Designing a minibinder against a bacterial mevalonate kinase

Target sequence, from mevalonate kinase: MAEGSGAVFLLNSGAPGETQPMVEIFMEKLKEEGFRNMLKNQFIKYNNACIKAFVKGDRNPLFNNLKKLSAIVLDNFDPMIPKGFHDLWREGLESEDYYLKLCGSGGGGFVMGFTRDYDKVKSKFEGFAPEVVYRF

Starting binder, 91 residues: RRRRSFVEVLEDLLEDVRDSENAFDFFIKSADAFLRYFLRNRRRSRGDSKLFILFNYVAGRFLASFGDDDEDAEEEAIDEFLRLVRSLRRR

Predicted complex (target, then binder):
Amino acid sequence: MAEGSGAVFLLNSGAPGETQPMVEIFMEKLKEEGFRNMLKNQFIKYNNACIKAFVKGDRNPLFNNLKKLSAIVLDNFDPMIPKGFHDLWREGLESEDYYLKLCGSGGGGFVMGFTRDYDKVKSKFEGFAPEVVYRF
Amino acid sequence: RRRRSFVEVLEDLLEDVRDSENAFDFFIKSADAFLRYFLRNRRRSRGDSKLFILFNYVAGRFLASFGDDDEDAEEEAIDEFLRLVRSLRRR
């Protein structure tokens, strides 16, 4: 089988992640009712759908819900996205060729990515030491 | 055997979070430690990778539960994931 199958991969931001600043950012955002409502009504919904789909091996529900989750993160978790990744995150959403997700605490260590076709997208990540960690 | 299995490490982490008085802060720091543990494991199986990926979704669910007024939301998130982890220990 060719390398055109789907993959989950990790990207290295090149900067160390800092757990304490991310905890503080998240705790400040929790004070905002709008942020809490987004978590309750949107984030948890799409995140749980991704869990269910990934466990079952159902690719289409996984990617459909991951697109929504990835967009929510870009729109609502901006400070937690590693510096230099915002354009790459946005490009994935616009093309629908890959979707990025926060990994670990967020904010500077690693980013997790999902794609239906790694060969199509892998050249976009050459500056980020990409590592495939799972094949569908 | 010098190392605990990937599943055992994750089970211990989740039990420690459940027993912690400051579960949010403890979980965040432990999630970063678990990421580094995963990256060092050059012999990780496909099952280990699947579990790692699931953990990163469950971490999001757990953190988001702090925005929910439901007193049981955090515990329910942990219990659901422990069931998943335990199912992966079985053949």

The site combines target helices, bearing Val23, Phe26, Phe43, Ile51 and Phe54, with strands bearing Lys101, Met112, Phe114 and Tyr134, and a loop from Leu102 to Ser105. The binder meets it mainly through its second and third helices. All structures and outcomes here are computed, and no binding has been measured.

Each trial makes several substitutions in the current lead, initially the starting binder, and is judged against it. Substituted residues always belong to the binder, and their contact partners to the target.

Trial 1. L39N, R46F and N56W change three contacts. Leu39 packs against target Phe110, Arg46 hydrogen-bonds to Tyr134 and the Arg135 backbone, and Asn56 bonds to Lys101 and Gly104. The variant is predicted to bind worse. Asn39 still touches Phe110, but Phe46 only packs on Tyr134, and Trp56 trades the Gly104 bond for packing. Lost hydrogen bonds and a polar group beside an aromatic ring may both contribute.

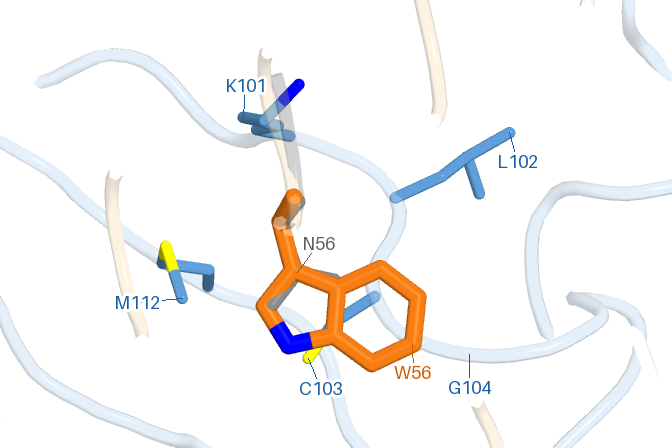
N56W beside target Lys101 to Gly104 and Met112, with the old side chain gray, the new one orange and the target blue. These views use one predicted model apiece and draw its polar contacts as dashes; some don't hold up in repeat predictions, and the text doesn't count them.

Trial 2. F24W, F38Y and S49N alter Phe24, which lies against target Val23, Phe26 and Met27, and Phe38 and Ser49, which both meet Val133. Predicted binding is about the same, so the current lead stays. Both new rings keep their partners, and Asn49 preserves the serine's bond to the Val133 backbone. These positions seem to accept similar chemistry in a larger side chain.

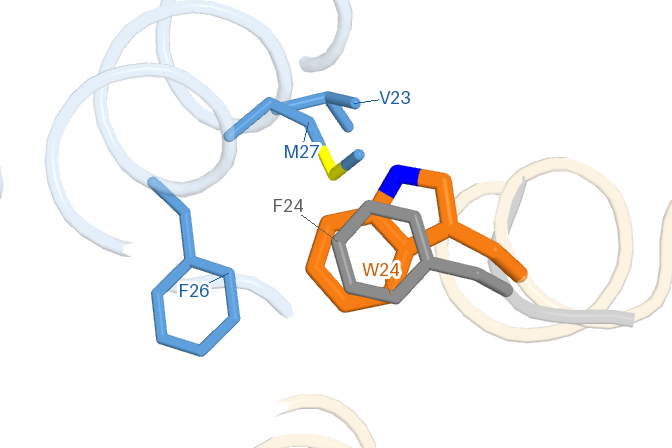
F24W with target Val23, Phe26 and Met27.

Trial 3. The substitutions are D32S, S49G, F52Y and L84Y. Asp32 hydrogen-bonds to target Thr19 and Ser105, Ser49 bonds to Val133, Phe52 rests on Leu10 and Met112, and Leu84 touches Val55. Together they give a design predicted to bind worse. Ser32 and Tyr84 have no stable partner, Gly49 scarcely reaches Val133, and Tyr52 exchanges Leu10 for Cys103. With several anchors gone, the cost may be shared.

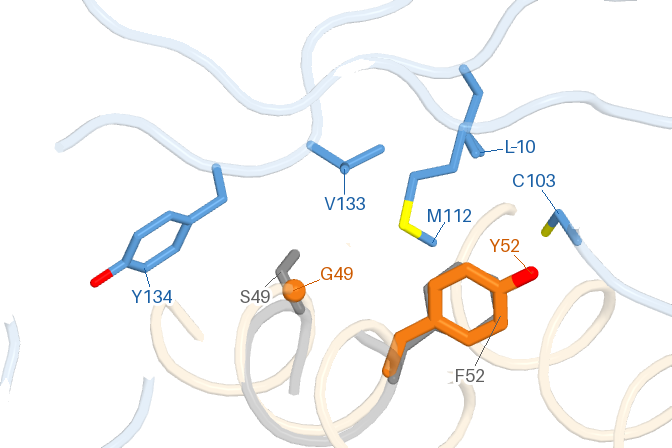
F52Y and S49G near target Leu10, Met112 and Val133.

Trial 4. I53Y, N56T and A64V all fall in the third helix. Ile53 nestles among target Val8, Phe54, Met112, Phe114 and Tyr134, Asn56 bonds to Lys101 and Gly104, and Ala64 faces Leu39, Phe43 and Ile44. This variant is predicted to bind far worse, and it cannot be placed reliably on the target. Tyrosine may overfill the isoleucine's pocket, while the β-branched threonine and valine are less favorable in helices than many other residues.

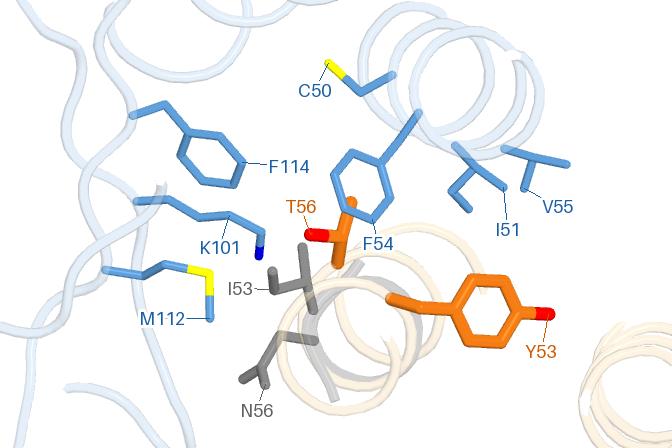
I53Y and N56T overlaid on the earlier pose, near target Phe54, Lys101, Met112 and Phe114.

Trial 5. Next come K29A, L35R, L54F and Y57H. Lys29 only grazes the target, Leu35 covers target Cys103 and Phe110, Leu54 meets Ile51, Phe54 and Val55, and Tyr57 fills a pocket including Cys50, Ile51, Leu69 and Phe114. The prediction is for far worse binding. Ala29 and Arg35 make no lasting contact, the new Phe54 misses target Phe54, and His57 loses Cys50 and Leu69. Charged or polar groups probably suit these greasy surfaces poorly.

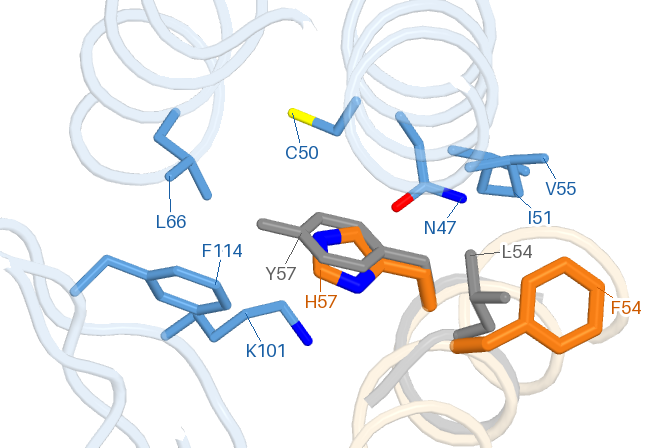
Y57H and L54F with target Cys50, Ile51, Val55 and Phe114.

Trial 6. F38M, F52Y and S65L replace Phe38 on target Val133, Phe52 on Leu10 and Met112, and Ser65 at the fringe of Ile44. The design is predicted to bind far worse. Met38 hardly reaches Val133 and Leu65 finds no partner, while Tyr52 keeps both contacts. These changes alone hardly explain so large a drop. Tyr52 has now accompanied two setbacks, perhaps because its hydroxyl is costly to bury.

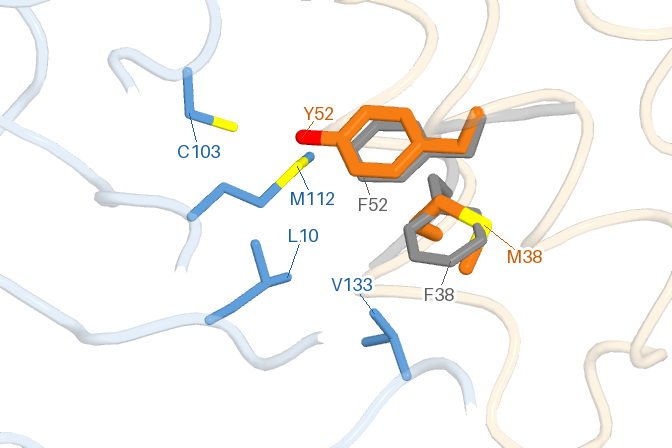
F52Y and F38M with target Leu10, Cys103, Met112 and Val133.

Trial 7. This trial combines N56E, Y57F, G60N and A77V. Asn56 bonds to target Lys101 and Gly104, Tyr57 occupies the pocket by Cys50, Gly60 barely meets Phe43 and Asn47, and Ala77 has no steady partner. The variant is predicted to bind far better and becomes the current lead, with all four substitutions. Glu56 keeps both bonds and adds packing on Cys103. Phe57 reaches Leu66 in place of Leu69, Asn60 packs on Phe43 and bonds to Lys101 and Gly104, and Val77 stays out of contact. Removing a hydroxyl from a hydrophobic pocket and placing an acid near a lysine are plausible gains, though neither is isolated.

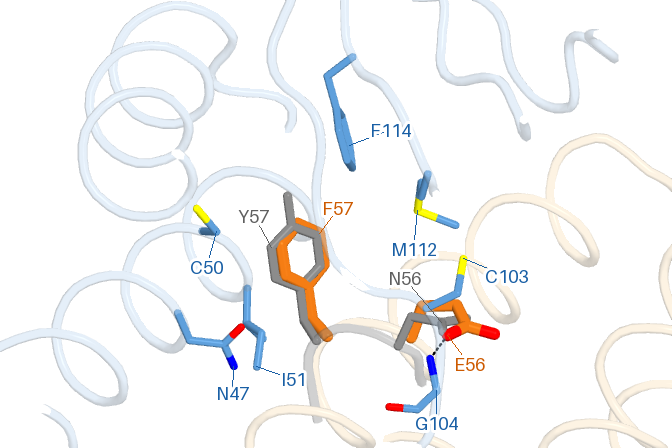
Y57F and N56E with target Cys50, Ile51, Cys103, Gly104 and Phe114.

Trial 8. K50P, E56Q, N60H and D69G act on Lys50, which packs on target Phe54 and Tyr134 and bonds to the Val55 backbone, on Glu56 and Asn60 beside Lys101 and Gly104, and on the noncontacting Asp69. Far worse binding is predicted. Gln56 and His60 keep their bonds, but Pro50 loses Val55, and binder Arg46 leaves target Tyr134. Proline, lacking a backbone NH, may distort the third helix. Losing the charge at 56 could also matter.

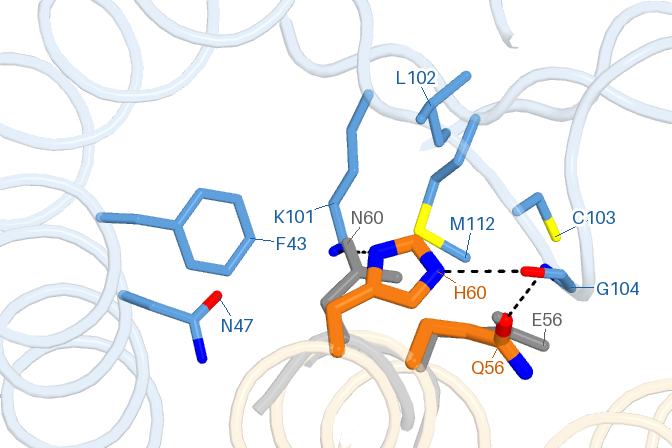
N60H and E56Q with target Phe43, Lys101, Leu102 and Gly104.

Trial 9. R36A, R44P, R61A and L63M remove three arginines and a leucine. Arg36 brushes target Phe110, Arg44 forms a salt bridge with Glu131, Arg61 packs on Ile44, and Leu63 touches Phe26 and Ser105. The result is predicted to bind worse. The salt bridge disappears, Ala36 and Ala61 offer little contact, and Met63 retains only Phe26. Binder Asn60 also loses its bonds, so several modest losses probably add up.

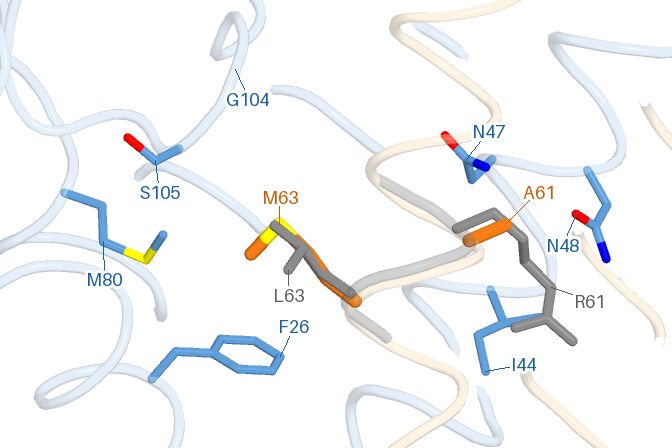
L63M and R61A with target Phe26, Ile44, Asn48 and Ser105.

Trial 10. In V7A, K50E, N60G and R61K, Val7 has no partner, Lys50 bonds to target Val55, Asn60 bonds to Lys101 and Gly104, and Arg61 lies on Ile44. Predicted binding is essentially unchanged, and the current lead stands. Glu50 now bonds to Tyr134 and Lys61 to Asn48, while Gly60 gives up the asparagine's bonds. Either the new bonds compensate, or Asn60 contributes little to the gain in trial 7.

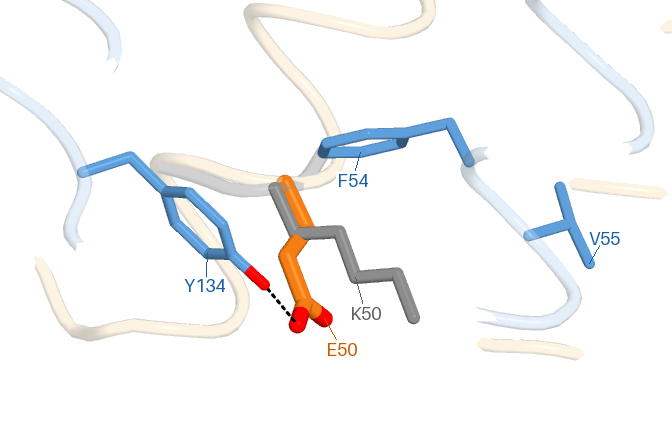
K50E with target Phe54, Val55 and Tyr134.

Trial 11. F38Y, R61W, L63E and G67D replace Phe38 on target Val133, Arg61 on Ile44, Leu63 on Phe26 and Ser105, and Gly67, which skims Leu30, Arg36 and Lys40. The variant is predicted to bind far worse, with no dependable binding pose. Tyr38 was tolerated in trial 2, so suspicion falls on the bulky tryptophan and the two acids, which would face partly hydrophobic surface.

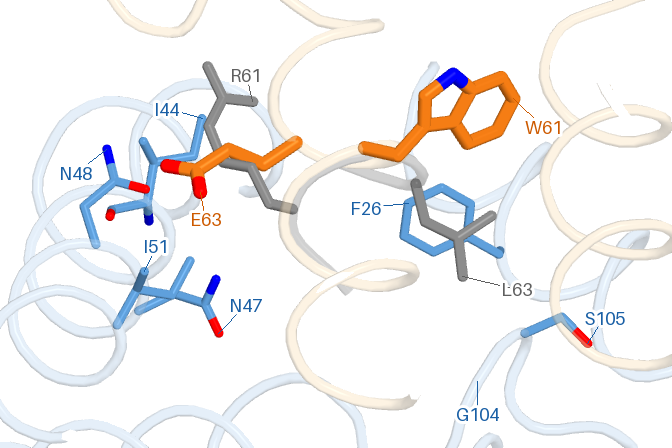
L63E and R61W overlaid on the earlier pose, near target Phe26, Ile44 and Asn48.

Trial 12. F24I, F27L and E56N change Phe24 on target Val23 and Met27, the noncontacting Phe27, and Glu56 beside Lys101, Cys103 and Gly104. Binding is predicted to be worse. Ile24 touches only Phe26, Leu27 has no partner, and Asn56 keeps the Gly104 bond but loses Lys101 and Cys103. This fits a preference for glutamate at 56, although poorer packing at 24 could equally explain it.

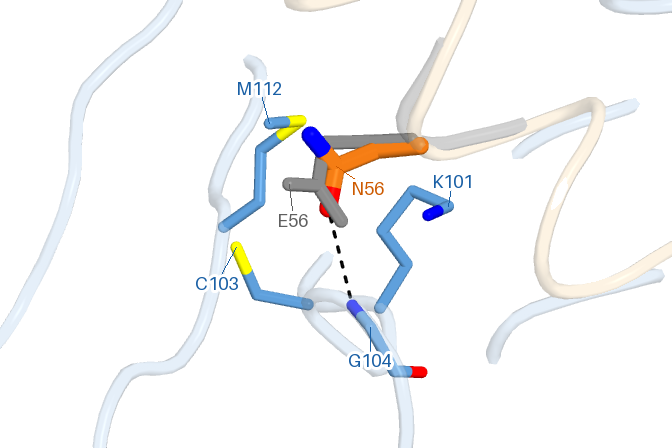
E56N with target Lys101, Cys103, Gly104 and Met112.

Trial 13. The set is F38Y, L54K, G67A and D69N. Phe38 contacts target Val133, Leu54 covers Phe54 and Val55, Gly67 skims Arg36 and Lys40, and Asp69 touches nothing steadily. This design is predicted to bind far worse. Tyr38 keeps Val133 and Ala67 packs on Arg36, Leu39 and Lys40, but Lys54 loses target Phe54. A charge on this hydrophobic patch is a likely cause. Binder Arg44 and Arg46 also lose polar contacts.

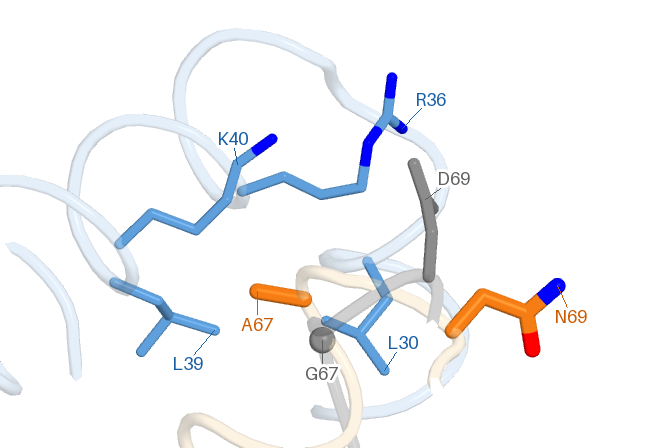
G67A and D69N, with target Leu30, Arg36, Leu39 and Lys40.

Trial 14. F24L, L54F, E56T and L63Q alter Phe24 on target Val23 and Met27, Leu54 on Phe54 and Val55, Glu56 along the Gly104 loop, and Leu63 on Phe26 and Ser105. They yield far worse predicted binding. Leu24 barely reaches Met27, Thr56 bonds to Lys101 but loses Cys103 and Gly104, and Gln63 loses Ser105. Phenylalanine at 54 again misses target Phe54, suggesting that shape matters there as well as hydrophobicity.

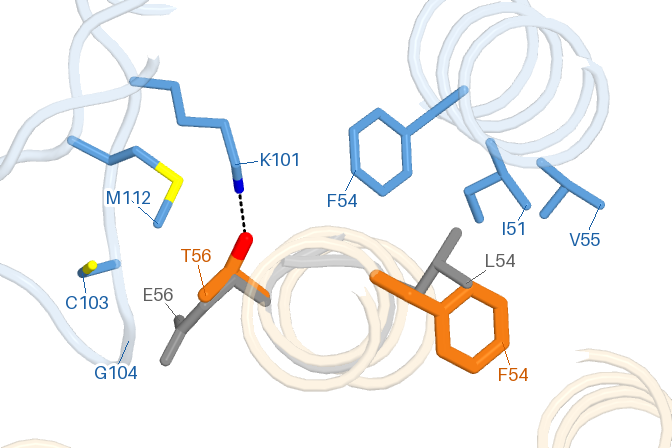
E56T and L54F with target Ile51, Val55, Lys101 and Met112.

Trial 15. F24Y, L35I, R46V and R61T replace Phe24 on target Val23 and Met27, Leu35 on Cys103 and Phe110, Arg46 on Tyr134 and Arg135, and Arg61 on Ile44. The variant is predicted to bind about as well as the current lead, which is retained. Tyr24 adds Phe26, Ile35 keeps both partners, and Thr61 bonds to Asn47 and Asn48. Val46 only packs on Tyr134, so the arginine's hydrogen bonds appear replaceable.

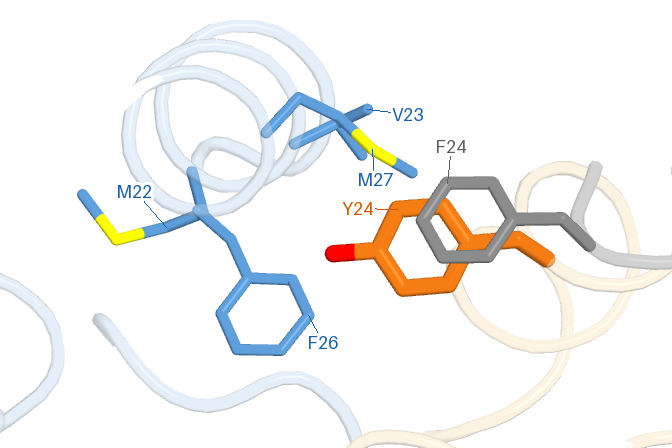
F24Y with target Met22, Val23, Phe26 and Met27.

Trial 16. F24M, V58Y and G67A change Phe24 on target Val23 and Met27, Val58 at the edge of Ile51, and Gly67 near Arg36. The variant is predicted to bind better and becomes the current lead. Met24 spans Val23, Phe26 and Met27, Tyr58 packs on Ile51, and Ala67 rests on Arg36 and Leu39. Filling out marginal contacts may explain the gain. Ala67 also appeared in trial 13, so it cannot ensure improvement by itself.

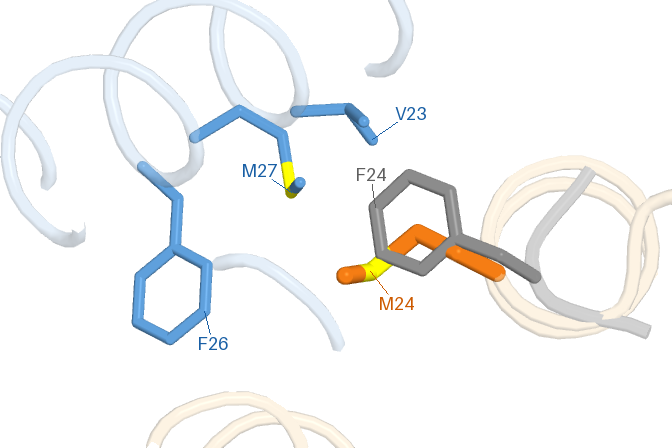
F24M with target Val23, Phe26 and Met27.

This last design is the best overall. It carries F24M, N56E, Y57F, V58Y, G60N, G67A and A77V, has a confidently modelled interface, and is predicted to bind far better than the start.

Final sequence: RRRRSFVEVLEDLLEDVRDSENAMDFFIKSADAFLRYFLRNRRRSRGDSKLFILFEFYANRFLASFADDDEDAEEEVIDEFLRLVRSLRRR

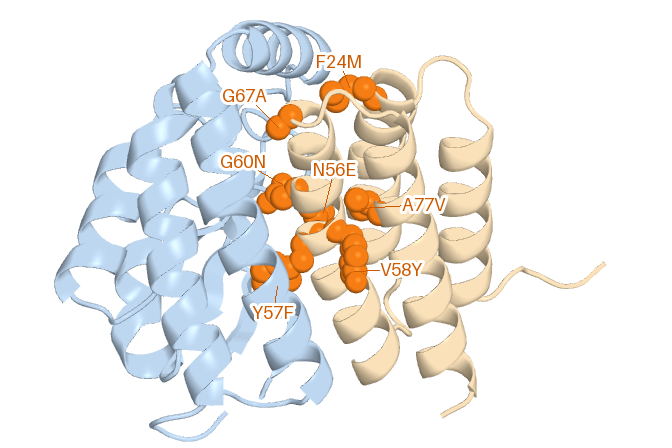
The final complex, with the target pale blue, the binder pale orange and side chains that differ from the start as orange spheres.

For this target, the predictions favor a hydrophobic core on the binder's third helix, although no substitution was tested alone. Binder Phe52 covers target Leu10 and Met112, Ile53 fits among Val8, Phe54 and Phe114, Leu54 meets Phe54 and Val55, and Phe57 fills the pocket by Cys50 and Leu66. Beside this core, they favor glutamate at binder position 56, against target Lys101 and the Gly104 loop.

Farther out, the predictions favor methionine or an aromatic ring at binder position 24, leucine or isoleucine at 35, leucine at 63, tyrosine at 58 and small residues at 64 and 67. Binder positions 46, 50, 60 and 61 accept some variety, with 61 doing best when it can hydrogen-bond. The choices to avoid, judging by the company they keep in poorer predictions, are larger rings at 52, 53 and 54, charges at 35, 54, 63 and 67, histidine at 57, threonine at 56, and proline in the third helix.